Designing a minibinder against a bacterial DUF4142 domain-containing protein

Target, a DUF4142 domain-containing protein: MPAIDDLSESAKTAHRAFLDMGQSKTAHFDFLVALETKYKLGGAPGVDENRELARLLSVHDKNVQAFKAALAVVTDSEEKRLLLQLFS

Starting minibinder: MSEAEKLLAELEKAIKKLKESQDEPKAFIKYIYKFEKTQVKILKYMLKHADDLDKEEIKDYKEAIKILKKSMKMLAFEYNILANI

Predicted complex (target, then binder):
Amino acid sequence: MPAIDDLSESAKTAHRAFLDMGQSKTAHFDFLVALETKYKLGGAPGVDENRELARLLSVHDKNVQAFKAALAVVTDSEEKRLLLQLFS
Amino acid sequence: MSEAEKLLAELEKAIKKLKESQDEPKAFIKYIYKFEKTQVKILKYMLKHADDLDKEEIKDYKEAIKILKKSMKMLAFEYNILANI
Repeated sequence: MPAIDDLSESAKTAHRAFLDMGQSKTAHFDFLVALETKYKLGGAPGVDENRELARLLSVHDKNVQAFKAALAVVTDSEEKRLLLQLFS
Repeated sequence: MSEAEKLLAELEKAIKKLKESQDEPKAFIKYIYKFEKTQVKILKYMLKHADDLDKEEIKDYKEAIKILKKSMKMLAFEYNILANI
């Protein structure tokens, strides 16, 4: 199977955008786990938690849109197939 | 089992599935969505059943619910991007 280094520049950009989106999703997930602990103990939402969740979501939204845009530039069907394997 | 107990059990099941799916991108998105859906149910339950909430507390519950619902819409969008490659 071809290595990542063999992909076109547009396909490499899409792979990078996928990794960035993965990082922002992990940050969002880690915060959700902290909120689960709080709500399970009967804690209430607060301004600081709401602000941080909204901030993390905004960062992730930006990364999701960048991934969609980067993926749309990849038109070669074989490269799309290889990216899908990398994204699995 | 009471509604509160059912929601806490649902939350525990959701976090377990979420932790188990971390290495599978589409499954991970699905279980974050389900986890957030359960969090919304818990927040709505607290909003409906809590005694003596002041205006600021009600606002904080409603804002948390709004943010989580927006996150759920984005997760569905992200899932569809990955599903349609």

All structures and binding outcomes here are computational predictions, and none has been measured.

1. What does E12R, in the binder's first helix, do to the starting design? Prediction: The modelled interaction gets much weaker. Binder E12 forms a salt bridge with target K40, whereas arginine merely rests against that lysine, so trading an attraction for like charges is the likely cause. Other contacts shift too, including the loss of a hydrogen bond from binder E36 to target H28. The starting design remains the baseline.

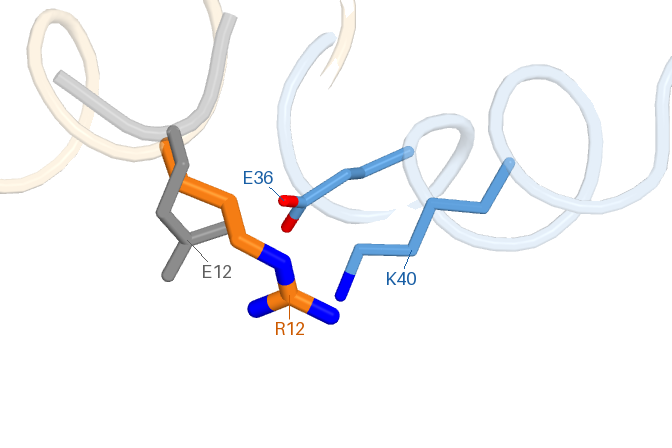
E12R beside target E36 and K40, with the old side chain in gray, the new one in orange and target residues in blue. Dashes in these pictures mark polar contacts in a single prediction; the text goes by what most predictions agree on, which may be fewer bonds.

2. How does M74V, in the binder's third helix, fare? Prediction: This mutant outperforms the baseline in silico by a wide margin. Methionine reaches target L57, H60, D61 and V64, while valine keeps only L57 and D61. The contacts alone do not explain the gain, though a compact side chain may let the helices sit together more comfortably. M74V is carried forward into the baseline.

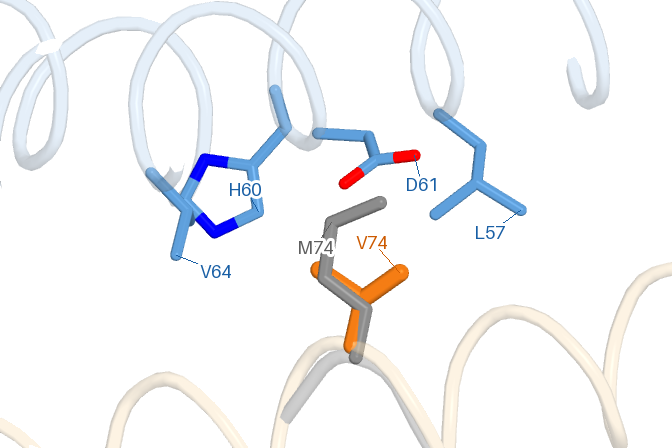
M74V with target L57, H60, D61 and V64.

3. What follows from I81D, near the end of the third helix? Prediction: The edit is predicted to impair binding severely. Binder I81 lies against target F67 and K68. The mutant cannot be placed reliably on the target, so its contacts are unknown. A plausible reading is that putting a charge against the phenylalanine ring costs more than the nearby lysine could repay. I81 stays.

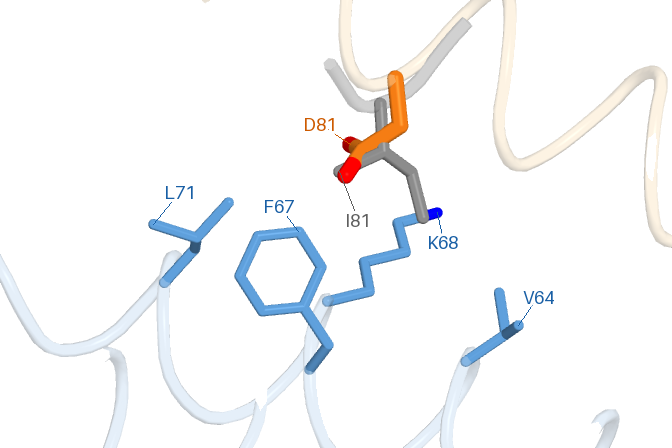
I81D laid onto the earlier design's pose, with target V64, F67, K68 and L71.

4. Does F28L, in the second helix, change the picture? Prediction: Computed binding is about the same. The binder's phenylalanine rests on target K25 and F29, while leucine only grazes K25. The aromatic contact therefore seems dispensable in this setting, but removing it brings no advantage, and the baseline keeps F28.

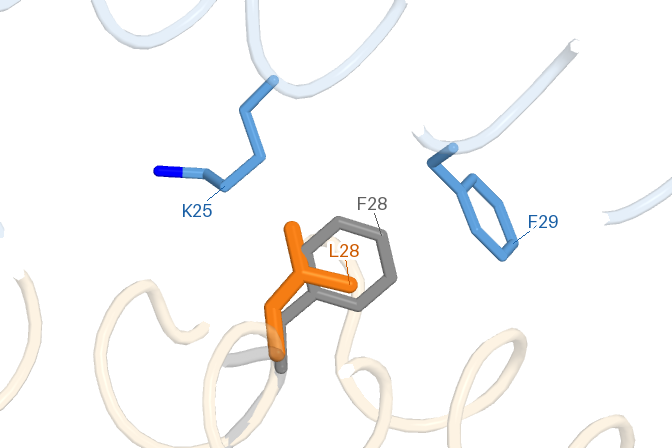
F28L next to target K25 and F29.

5. What is the effect of I67N, in the third helix? Prediction: The mutant is predicted to bind more weakly. Binder I67 fits among target N50, L53 and A54. Asparagine still meets L53 and A54 and adds a hydrogen bond to the backbone of N50. That bond apparently fails to offset replacing a well-fitted hydrocarbon with a polar amide on a largely nonpolar patch. The edit is dropped.

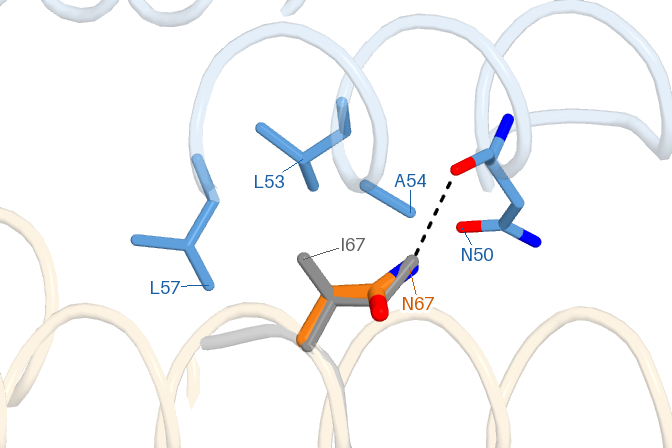
I67N among target N50, L53, A54 and L57.

6. How does F77Y, further along the same helix, compare? Prediction: The modelled interaction holds steady. Either ring lies against target V64 and K68, which suggests that the ring does the packing and that tyrosine's extra hydroxyl neither helps nor intrudes. The baseline retains F77.

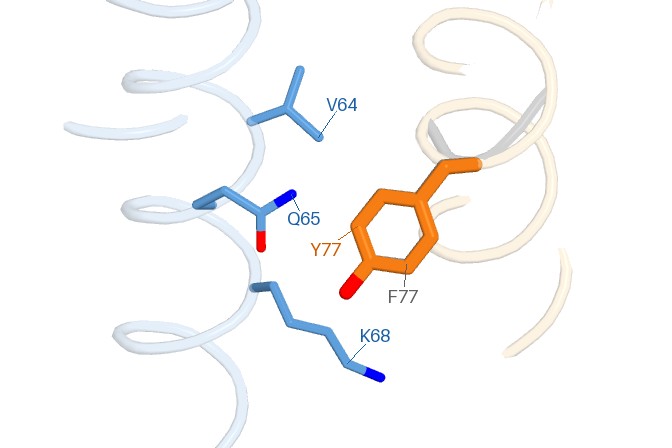
F77Y with target V64, Q65 and K68.

7. What happens with D60L, early in the third helix? Prediction: Mutant and baseline perform about equally in silico. Binder D60 touches target G46 and makes a backbone hydrogen bond to target N50. Leucine preserves these and also reaches target V47. A bond made through the backbone needs no particular side chain, which may explain the tolerance. The edit is not kept.

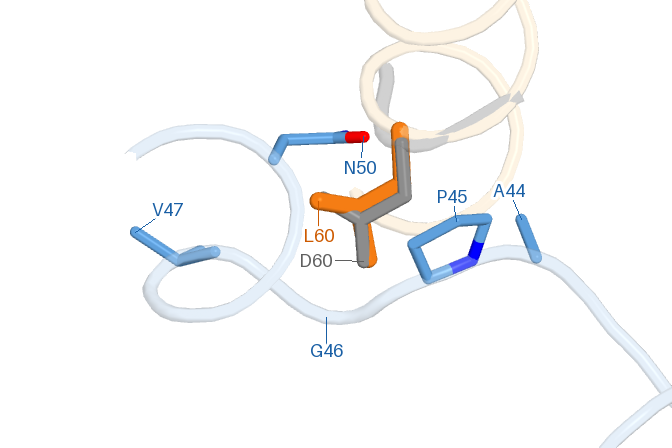
D60L near target A44, P45, G46, V47 and N50.

8. Next door on the binder, what does Y61H do? Prediction: Expected binding hardly moves. In the current baseline, Y61 leans on G43 and A44 in a target loop, and the smaller histidine ring keeps only A44. The contact with G43 appears to contribute little, and Y61 stays.

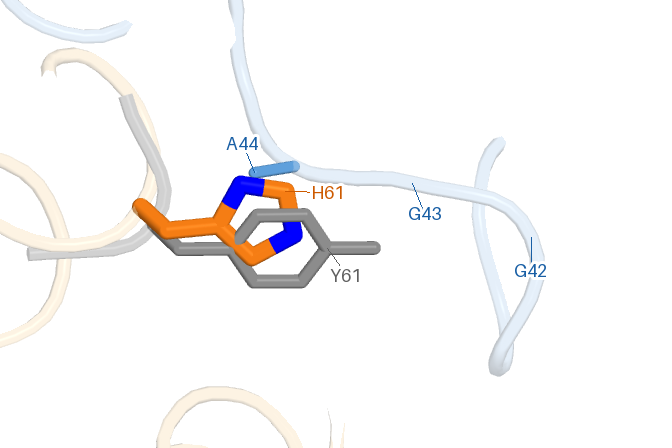
Y61H beside target G42, G43 and A44.

9. Where does E63S, also in the third helix, leave the design? Prediction: It is predicted to bind about as tightly as before. Binder E63 lies along target N50, which the short serine scarcely reaches. Unlike binder E12, this glutamate has no salt bridge to the target, perhaps the reason its charge can go unnoticed. The baseline is unchanged.

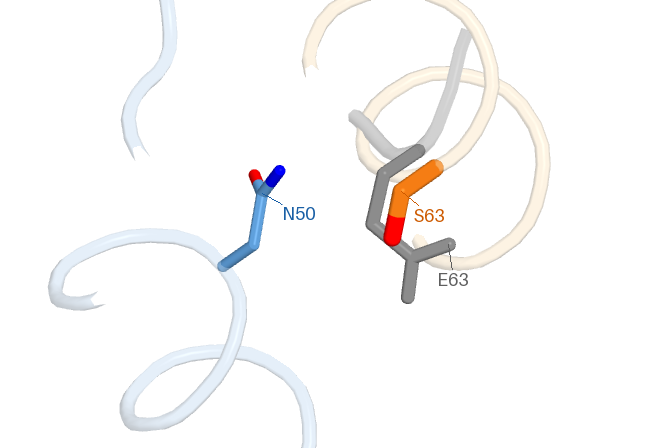
E63S with target N50.

10. What comes of L82A, at the far end of the third helix? Prediction: The mutant underperforms badly in silico. Binder L82 nestles against target F18 and F67. Alanine reaches neither ring and only brushes target L84. The methyl group is probably too small to cover this aromatic patch, so nonpolar character alone seems insufficient. L82 is retained.

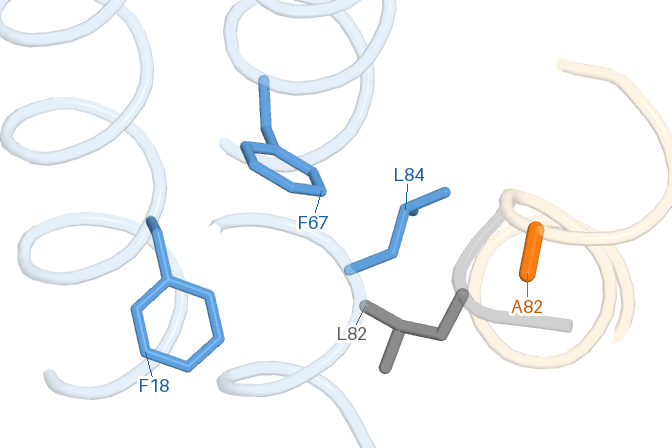
L82A with target F18, F67 and L84.

11. Back at binder position 61, how does Y61V fare? Prediction: The computed interaction is essentially unchanged. Valine gives up tyrosine's contact with target G43 and just skims A44. Elsewhere, binder Q39 meets target Y39 and binder M46 meets target A44, which may compensate. Together with Y61H, this suggests a position that tolerates quite different shapes. The baseline keeps tyrosine.

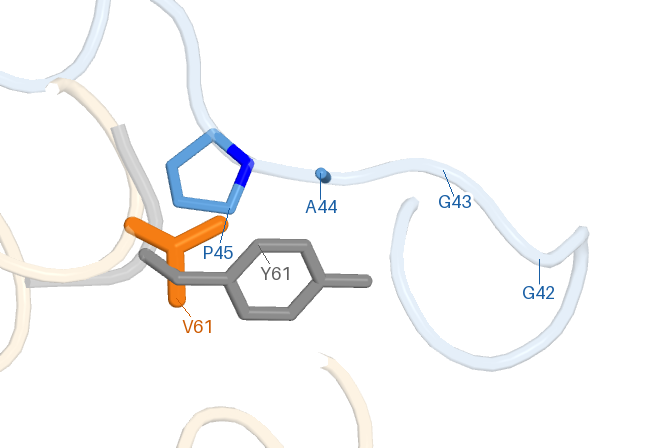
Y61V near target G42, G43, A44 and P45.

12. What does F35V do in the second helix? Prediction: There is little difference in modelled binding. Binder F35 contacts target L32 and E36, whereas valine has only a glancing touch on L32. The wider interface adjusts: binder L8 and L11 reach target Y39 and binder K19 reaches target F29, while binder L82 leaves target F18. These gains and losses may balance. F35 stays.

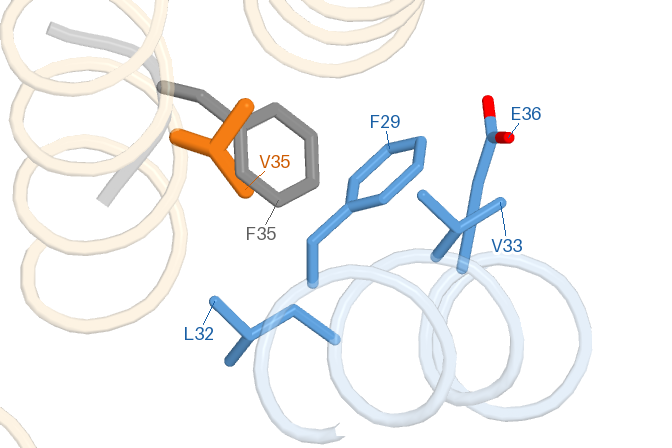
F35V with target F29, L32, V33 and E36.

13. How does I85Q, at the binder's C-terminus, compare? Prediction: This mutant is predicted to bind far more weakly. Although it lies outside the helices, I85 sits against target L71, L84 and F87, and glutamine keeps only L84. Binder V74 gains target V64, but binder L82 loses target F18 and binder E36 loses its hydrogen bond to target H28. A polar amide likely suits this hydrophobic cluster poorly. The edit is discarded.

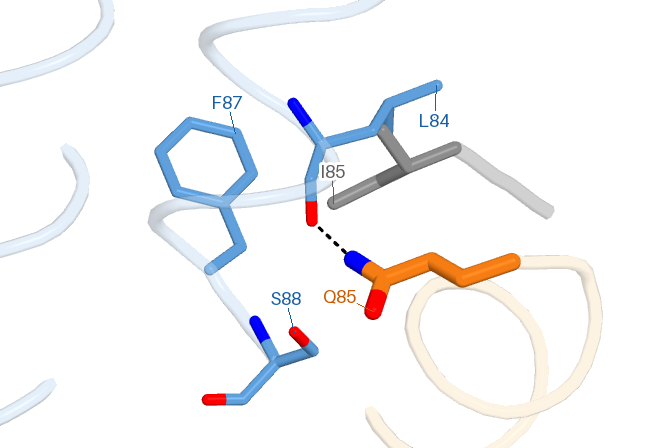
I85Q with the old binder laid onto the new pose, showing target L84, F87 and S88.

14. At binder position 67 again, what is the effect of I67Y? Prediction: The modelled interaction gets far weaker. Tyrosine keeps isoleucine's contacts with target N50 and A54 but loses L53, and the hydrogen bonds from binder E36 and S71 to target H28 disappear. The ring may be too bulky to fit without disturbing its surroundings. Read alongside I67N, this points to a preference for a medium-sized nonpolar side chain. I67 remains.

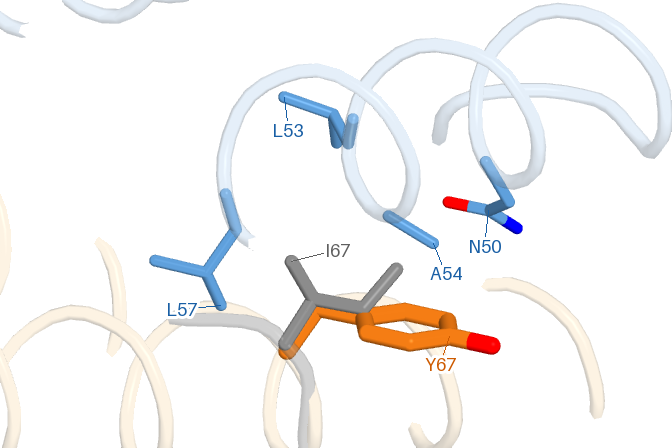
I67Y among target N50, L53, A54 and L57.

15. What happens with L68I, one residue along? Prediction: It performs on a par with the baseline in silico. Binder L68 only brushes target L32, and isoleucine makes fuller contact. Meanwhile, binder F35 loses L32 and binder E36 loses its hydrogen bond to target H28. That bond also vanishes in E12R, I85Q and I67Y, so its loss alone probably does not explain their large penalties. L68I is not adopted.

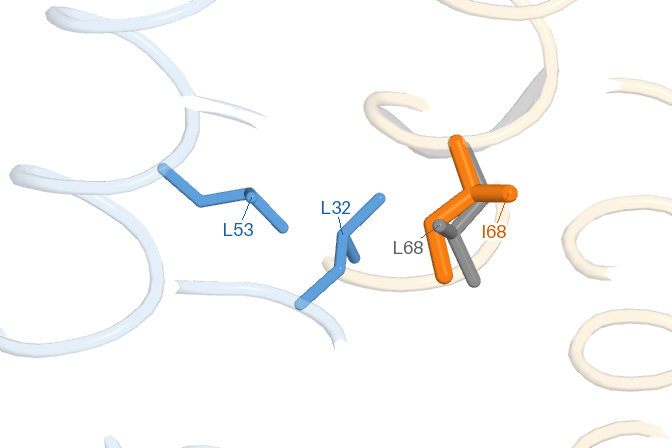
L68I with target L32 and L53.

16. What does L18G do in the first helix? Prediction: The edit is predicted to improve binding. Binder L18 rests on target F29, which glycine hardly reaches. New contacts appear between binder K19 and target F29, binder F28 and target T26, and binder Q39 and target Y39. Removing the side chain may let the binder settle differently against this target helix, although glycine usually makes a helix less stable. L18G joins the baseline.

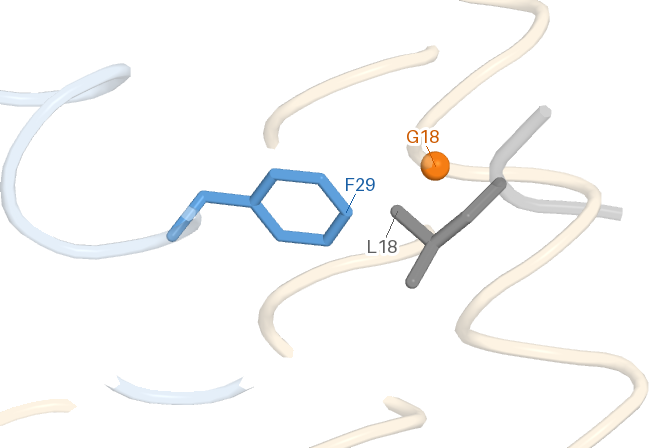
L18G beside target F29.

The best design overall is L18G/M74V, which far outperforms the starting design in silico and has a confidently predicted interface.

Final minibinder: MSEAEKLLAELEKAIKKGKESQDEPKAFIKYIYKFEKTQVKILKYMLKHADDLDKEEIKDYKEAIKILKKSMKVLAFEYNILANI

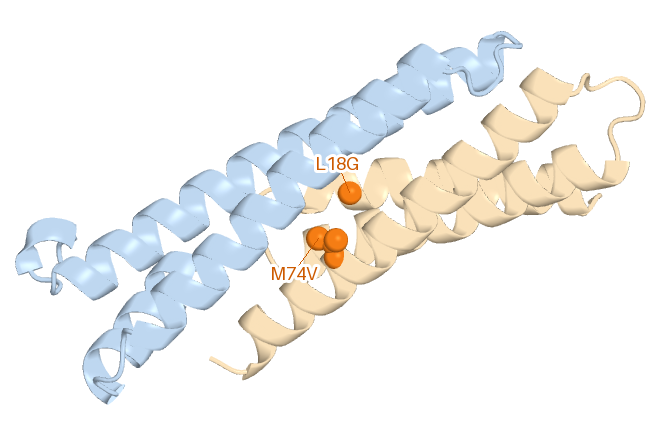
The whole final complex, with the target in pale blue, the binder in pale orange and the edited positions, L18G/M74V, as orange spheres.

What does this target want from a binder? The predictions favor hydrophobic side chains of substantial size at the binder's C-terminal end: I81 against target F67 and K68, L82 against target F18 and F67, and I85 against target L71, L84 and F87. They also favor a medium-sized aliphatic residue at binder position 67, facing target L53 and A54, and an acidic residue at position 12 to pair with target K40.

Smaller residues are favored at binder position 74, where valine faces target L57 and D61, and at position 18, where glycine lies near target F29. Binder positions 28, 35, 60, 61, 63, 68 and 77 tolerate the single edits tried, with no predicted gain.

The predictions argue against a positive charge at binder position 12, a polar amide or bulky ring at 67, and charged, shortened or polar replacements in the hydrophobic group at 81, 82 and 85.